# Fitting an antibody to a charged face of a NIPSNAP protein

A surface crowded with both positive and negative charges is awkward to bind. Each charged group that gets buried gives up water and needs a new partner, and a side chain that attracts one residue may repel its neighbour. This mostly helical site on a NIPSNAP family protein from Streptomyces poses just that problem.

Target sequence: MITCVVEYVIDSAKIETFERFGRRWMELVGRHGGTHHGYFLPGEGASDKALALFSFPSLAVYEEYRALFGKDPEFIEADRIRDESGCVLRYERTFMRPLLPDAS

Starting antibody Fv: VH: EVQLQESGPSLVKPSQTLSLTCSVTGVRASFVEGNWIRKFPGNKFEYMGYIDKEGDTHYNPSLKSRISFTRDTSKNQFYLKLNSVTTEDTATYYCAIDGLAIWGAGTTVTVSS VL: DVVMTQSPVSLPVSLGDQASISCRSSQSLVNRVGDNLLHWFLQKPGQSPKLLIYKASKRVSGVPDRFSGSGSGTDFTFKISRVEAEDLGVYFCFQFLGNHITFGGGTKLEIK

A model of the two together, with the target as the first chain:
Amino acid sequence: MITCVVEYVIDSAKIETFERFGRRWMELVGRHGGTHHGYFLPGEGASDKALALFSFPSLAVYEEYRALFGKDPEFIEADRIRDESGCVLRYERTFMRPLLPDAS
Amino acid sequence: EVQLQESGPSLVKPSQTLSLTCSVTGVRASFVEGNWIRKFPGNKFEYMGYIDKEGDTHYNPSLKSRISFTRDTSKNQFYLKLNSVTTEDTATYYCAIDGLAIWGAGTTVTVSS
Amino acid sequence: DVVMTQSPVSLPVSLGDQASISCRSSQSLVNRVGDNLLHWFLQKPGQSPKLLIYKASKRVSGVPDRFSGSGSGTDFTFKISRVEAEDLGVYFCFQFLGNHITFGGGTKLEIK
Repeated sequence: MITCVVEYVIDSAKIETFERFGRRWMELVGRHGGTHHGYFLPGEGASDKALALFSFPSLAVYEEYRALFGKDPEFIEADRIRDESGCVLRYERTFMRPLLPDAS
Repeated sequence: EVQLQESGPSLVKPSQTLSLTCSVTGVRASFVEGNWIRKFPGNKFEYMGYIDKEGDTHYNPSLKSRISFTRDTSKNQFYLKLNSVTTEDTATYYCAIDGLAIWGAGTTVTVSS
Repeated sequence: DVVMTQSPVSLPVSLGDQASISCRSSQSLVNRVGDNLLHWFLQKPGQSPKLLIYKASKRVSGVPDRFSGSGSGTDFTFKISRVEAEDLGVYFCFQFLGNHITFGGGTKLEIK
């Protein structure tokens, strides 16, 4: 299992649009073999930082999902929420090995 | 309105390099993947590959040794180079985005001495 | 490579007729989530290709409802319920399961 960590710098004036982007993306990740752990939005402190975490069973499953980004109409539509609004100023993607608590 | 327009030479001599430009309006080139497709005489389409949003290239294996894609995000353009052309490369060349939902008008390139 | 086979190569029709075009793939086009990654476009002479149907059965926005697609796995059908003059041209299927797209050979829709 691998976890993709996405660190965003957002335009805080467009937080509601960023929330729409995050909700749409959580649906896509879930449909395509991933587990989305959520979007984490500004609370106290920095007003322009956000974080998203999602996991895939393997890098191979992630690569199949990633291949859809520029070709699948649902992914293209989801990206346009971000692209047309400018709600994301930049982002950084890092892959990590998850160490998660037991469900017990 | 998103529009694509291919440009470049209509005639290229064998063994030369074919260079084509795809100009994009209505969307930033950095937010889309640039695809190249060609149509041979007789209605035969061939997918040539794409350059992704990170600028990484993905080529049709049959062309991999001869082809390169680049882009210039400040000019909002995608570029195709095809080396060592032969008469078999005579075709209409298209760029496309959005999973081939949006295509350019195409530019016809003839390879002939 | 995934081979795409279209039939017929030419389809003569009268205006108002139903038209039906077959596309078959050499392997299943169903992805991990159950979507069929088979698409249809039309090209008229001197014009850009126009995408009509994606994921086998979904119409692109603005495409008239007389155009429809069906099928799954390896066998797909494109239909026009009532052919109009503006529908004449060459219809193609293509697939993008993975990174390499392949195209059918085309079906020319023409007046009898």

Antibody residues carry HC or LC for the heavy or light chain and are numbered sequentially along each; unprefixed residues belong to the target. All structures here are modelled, and the effects on binding are predicted from them rather than measured. Each candidate is compared with the incumbent, the best design so far.

## Around the target's G70–K71 loop and the following helix

Q: What does HC Y50Q + HC G99Q do?

A: Predicted affinity is far lower. In the incumbent, HC Y50 in CDR-H2 rests against K71, while HC G99 in CDR-H3 forms a backbone-to-backbone hydrogen bond with G70. The candidate has no reliable pose. Glutamine may crowd that close backbone approach, but either mutation could be responsible.

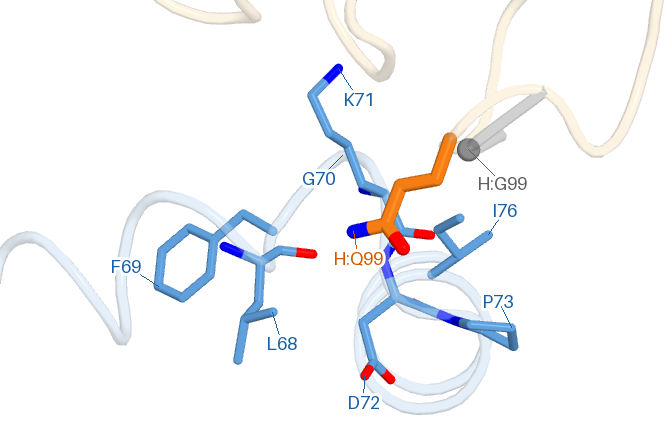
HC G99Q overlaid on the earlier design's pose near target G70 and K71, with the old side chain gray, the new one orange and target residues blue. Only one of the repeated predictions is pictured each time, with dashes for its possible hydrogen bonds; the text goes by what most predictions agree on, which may be fewer bonds.

Q: How does HC F31Y + HC D98T fare?

A: It scores far below the incumbent. HC F31 in CDR-H1 originally touches D83, and HC D98 in CDR-H3 lies against I76 and forms a salt bridge with R80. Neutral threonine cannot keep that charge pair, a plausible cost, although the mutations come together and the new pose is uncertain.

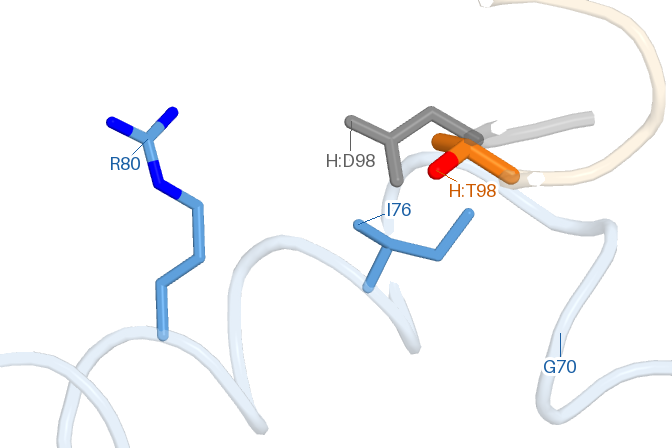
HC D98T beside target G70, I76 and R80.

Q: What about HC G99S + LC Y54K?

A: This is a poorer predicted binder. It alters both the glycine bonded to G70 and a framework tyrosine resting on P73. With no dependable pose, the new contacts are unknown, and neither mutation can be singled out.

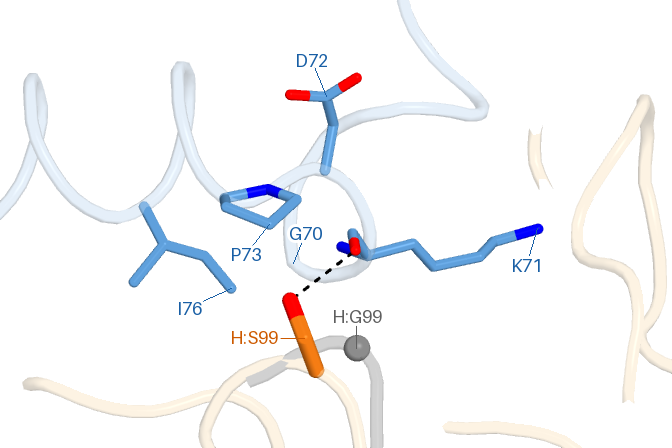
HC G99S near target G70, K71 and P73.

Q: Does HC F31N change anything?

A: Predicted affinity is about the same, so the incumbent stays. Asparagine sits against D83 as phenylalanine does, suggesting that this contact needs no aromatic ring.

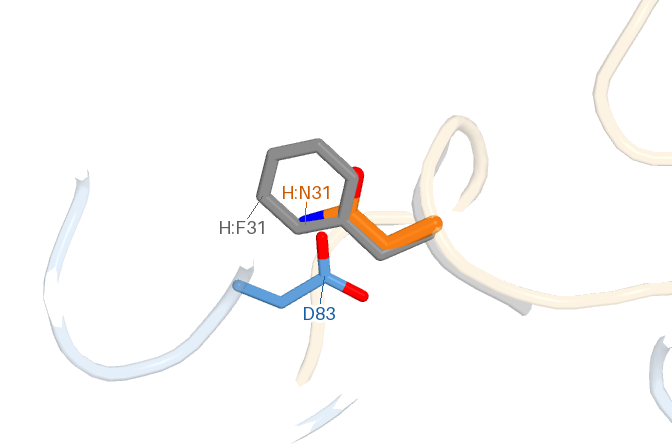
HC F31N next to target D83.

Q: What follows from HC D98A + LC D35Y?

A: The pair is expected to reduce affinity sharply. Replacing LC D35 in CDR-L1 removes an acid close to the acidic D72, which looks helpful, but HC D98A gives up the R80 salt bridge. That loss may dominate, or the tyrosine may fit badly; the pose is too uncertain to tell.

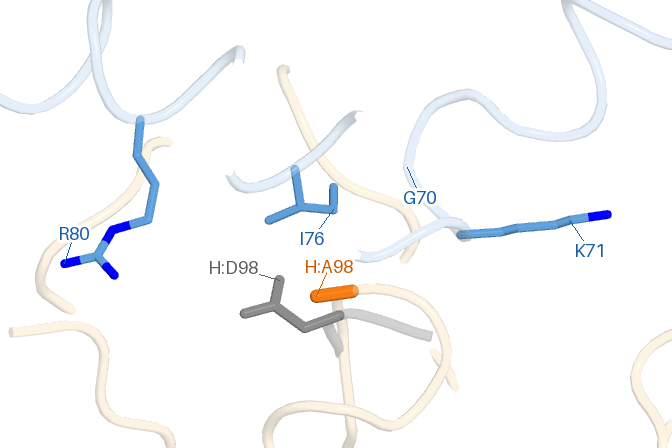
HC D98A with target I76 and R80.

Q: And HC G99F + LC R32S?

A: It underperforms in silico. A bulky ring replaces the glycine beside G70, and CDR-L1 loses an arginine that lies on V61 and pairs with E64. Either could hurt, and no trustworthy pose emerges.

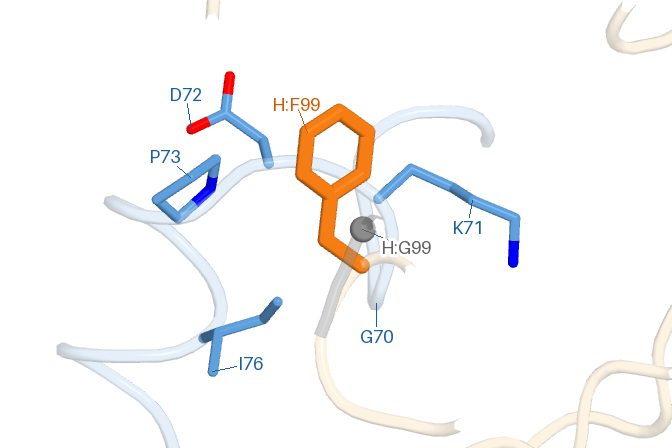
HC G99F near target G70, K71 and I76.

Q: Where does LC F96W land?

A: It scores about level with the incumbent and is not kept. In CDR-L3, tryptophan retains phenylalanine's contact with K71 and also reaches D72. The larger ring apparently fits without adding much.

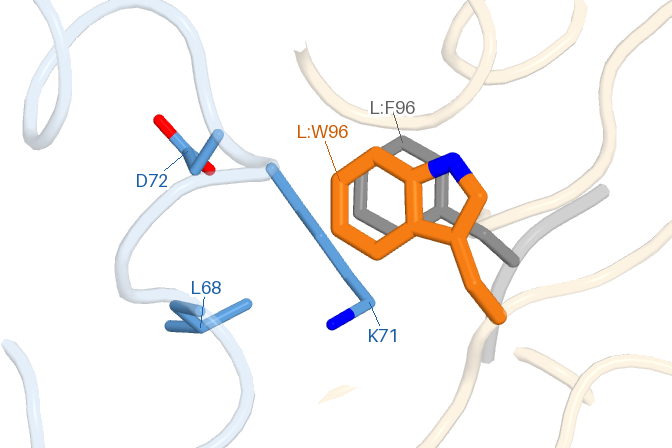
LC F96W among target L68, K71 and D72.

Q: What does HC G99E do by itself?

A: Predicted affinity is much lower, and this time the position is isolated. The candidate cannot be placed reliably. Glycine probably allows its backbone to approach G70 because it has no side chain to accommodate, which fits the earlier losses with polar and aromatic replacements too.

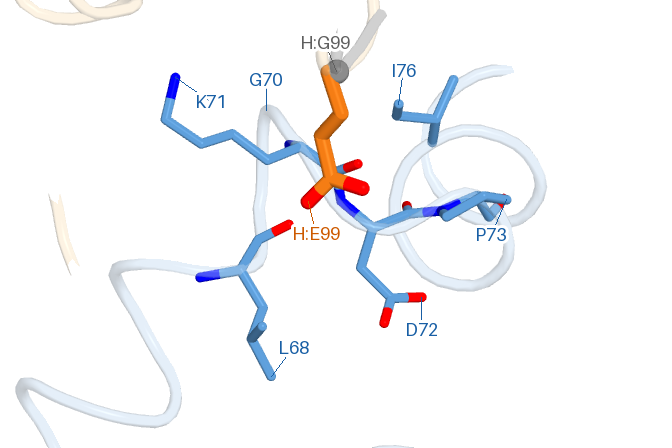
HC G99E overlaid on the earlier design's pose, near target G70, K71 and D72.

## CDR-L1, CDR-H1 and CDR-L3

Q: How does LC V33S compare?

A: It is a better predicted binder and becomes the incumbent. Valine in CDR-L1 touches the target's R31 and H32, whereas serine here touches only R31. LC D35 also comes near the like-charged E74, so the contacts do not readily explain the gain. A small polar group may simply suit this polar patch.

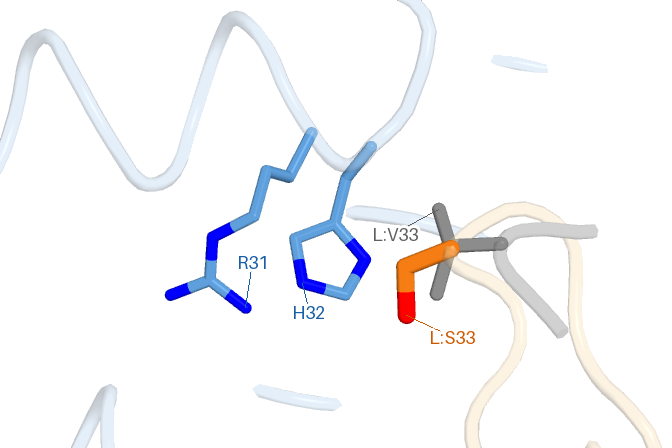
LC V33S beside target R31 and H32.

Q: What is the effect of HC E33K?

A: It is expected to reduce affinity. The CDR-H1 glutamate lies against G70 and forms a salt bridge with K71. Lysine would turn that attraction into repulsion, a likely explanation, though its pose is unresolved.

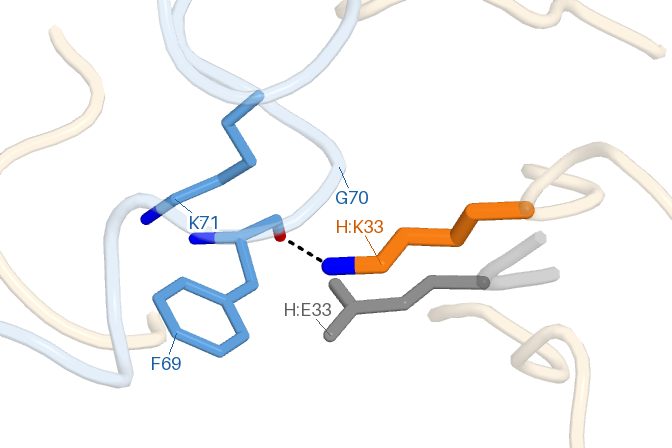
HC E33K near target F69, G70 and K71.

Q: What does LC N99Y bring?

A: Predicted affinity is higher, and the mutation is carried forward. Asparagine in CDR-L3 only grazes A67, while tyrosine settles against it. Alanine offers a small nonpolar spot amid the charges, and the ring probably covers it better.

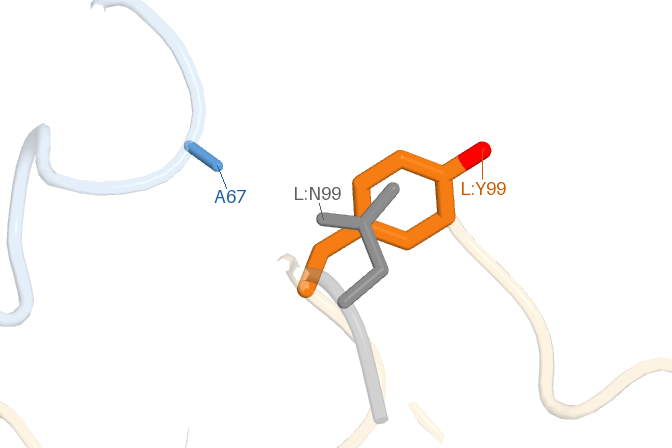
LC N99Y next to target A67.

Q: What happens with the reversal LC S33V?

A: It scores below the incumbent. In this background serine touches both R31 and H32 of the target, while valine keeps only H32. The loss comes even though LC D35 is no longer near E74, reinforcing the preference for serine.

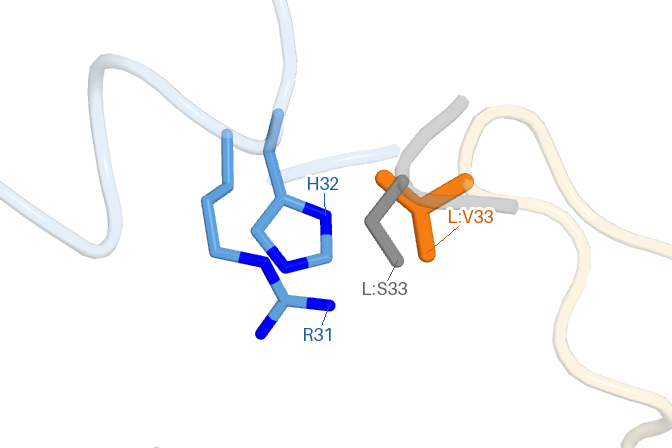
LC S33V with target R31 and H32.

Q: How about HC F31S + LC S33V?

A: This candidate underperforms in silico. HC S31 preserves the D83 contact, while LC V33 again loses touch with the target's R31. Valine's effect alone could account for the result, leaving the contribution of HC F31S unclear.

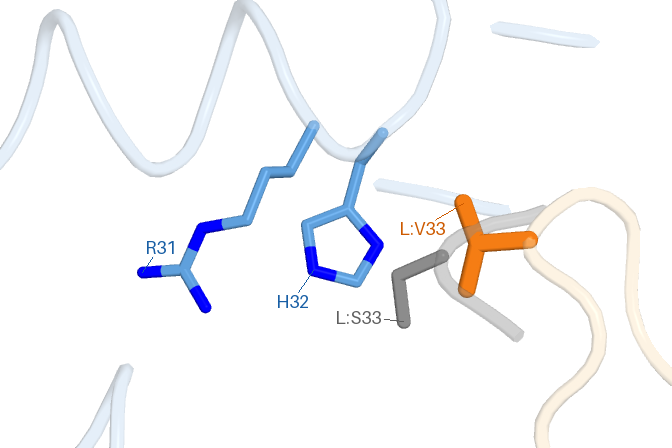
LC S33V beside target R31 and H32.

## The contacts around target R66, K71 and P73

Q: What comes of HC E33Y + LC N31D?

A: The pair is expected to enhance affinity and becomes the incumbent. HC Y33 gives up the K71 salt bridge but hydrogen-bonds to R66 and lies against F69 as well as G70. In CDR-L1, LC N31 hardly reaches H32 and L68, and its replacement sits near the like-charged D72.

Contacts shift elsewhere too. The backbones of LC G98 and LC Y99 gain hydrogen bonds to K71, LC Y99 bonds to E63, and HC E54 loses its salt bridge with R66. This comparison alone cannot credit either mutation.

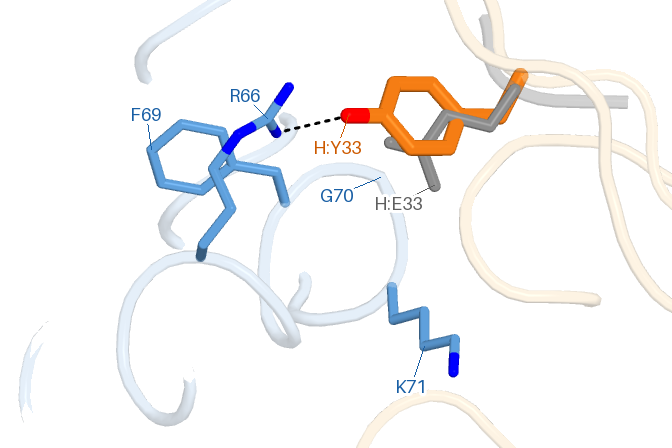
HC E33Y among target R66, F69, G70 and K71.

Q: What if HC Y33E restores the glutamate, with LC D31 left in place?

A: Predicted affinity is lower, so tyrosine stays. Glutamate pairs with R66 and still touches G70, but the F69 contact disappears, as does the bridge from HC D98 to R80. LC D31 also moves clear of D72. Tyrosine's mix of ring packing and hydrogen bonding seems to serve this background better than a charge does.

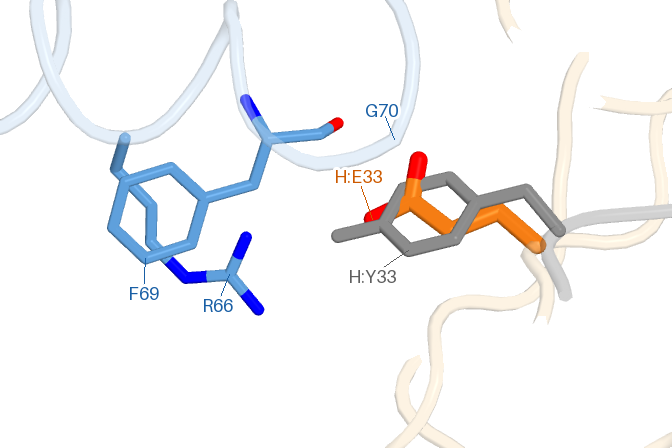
HC Y33E near target R66, F69 and G70.

Q: How does LC Y54V + LC I101D perform?

A: It outperforms the incumbent in silico, and both mutations are kept. LC V54 maintains the P73 contact with a smaller side chain. In CDR-L3, isoleucine merely rests against K71, whereas aspartate forms a salt bridge with it. LC K55 gains packing against D72, while HC D98 loses its I76 contact and LC Y99 its backbone bond to K71. Giving K71 an acidic partner again is an appealing explanation, but neither mutation is tested alone.

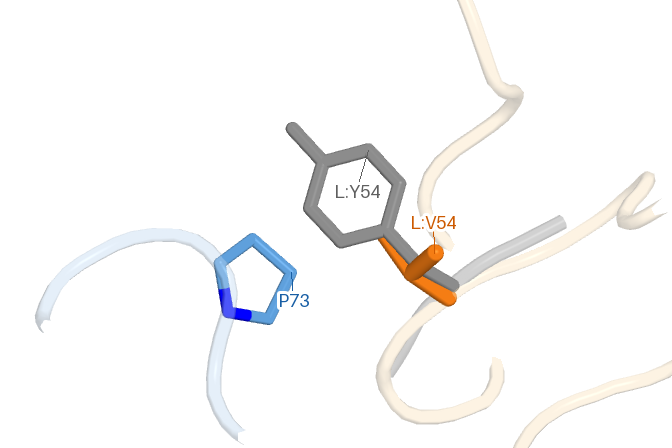
LC Y54V next to target P73.

Q: What does HC G99P + LC G98D do?

A: It is a far poorer predicted binder. By now HC G99 only brushes G70, K71 and I76, and proline presses against K71 and I76. LC D98 loses the glycine's backbone bond to K71 and finds no stable partner, while LC D31 moves away from D72. Either glycine may permit a loop shape that its replacement disfavours.

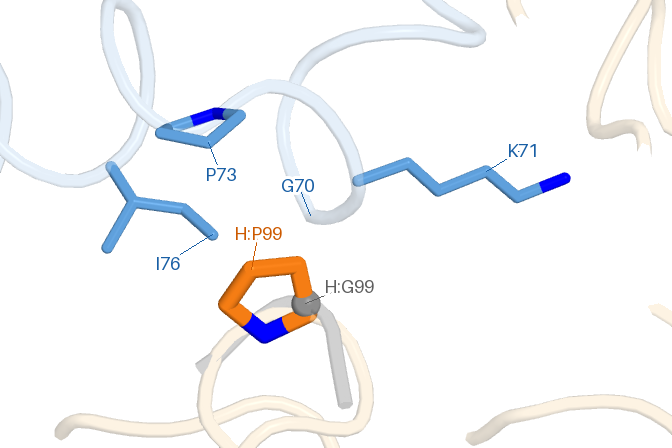
HC G99P with target G70, K71, P73 and I76.

## The whole interface

The best design carries HC E33Y + LC N31D + LC V33S + LC Y54V + LC N99Y + LC I101D. It scores far above the start, and its interface is predicted with confidence.

Final sequence: VH: EVQLQESGPSLVKPSQTLSLTCSVTGVRASFVYGNWIRKFPGNKFEYMGYIDKEGDTHYNPSLKSRISFTRDTSKNQFYLKLNSVTTEDTATYYCAIDGLAIWGAGTTVTVSS VL: DVVMTQSPVSLPVSLGDQASISCRSSQSLVDRSGDNLLHWFLQKPGQSPKLLIVKASKRVSGVPDRFSGSGSGTDFTFKISRVEAEDLGVYFCFQFLGYHDTFGGGTKLEIK

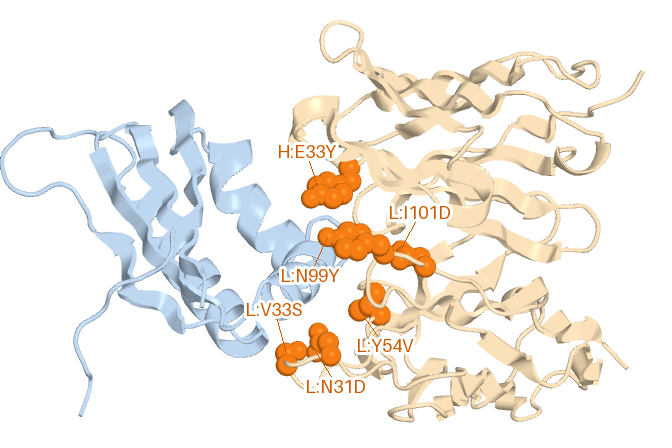
The final complex, with the target pale blue, the binder pale orange and side chains that differ from the start as orange spheres.

The predictions favor tyrosine at HC 33, packing against F69 and G70 while bonding to R66, and tyrosine at LC 99, covering A67 while bonding to E63. At LC 33 they prefer a small, polar serine to valine.

Around these, the best model matches charges: acids at HC 52, HC 98 and LC 101 meet R66, R80 and K71 respectively. Among the basic residues, HC K53 meets D79 and D83, LC R32 meets E64, and LC K55 meets D72 and E74. The individual worth of these pairs is untested. HC 31 tolerates asparagine and LC 96 tolerates tryptophan, without predicted gain.

The predictions argue against a positive charge at HC 33 and against replacing HC G99. On the weaker evidence of paired mutations, they also favor keeping the acid at HC 98 and the glycine at LC 98.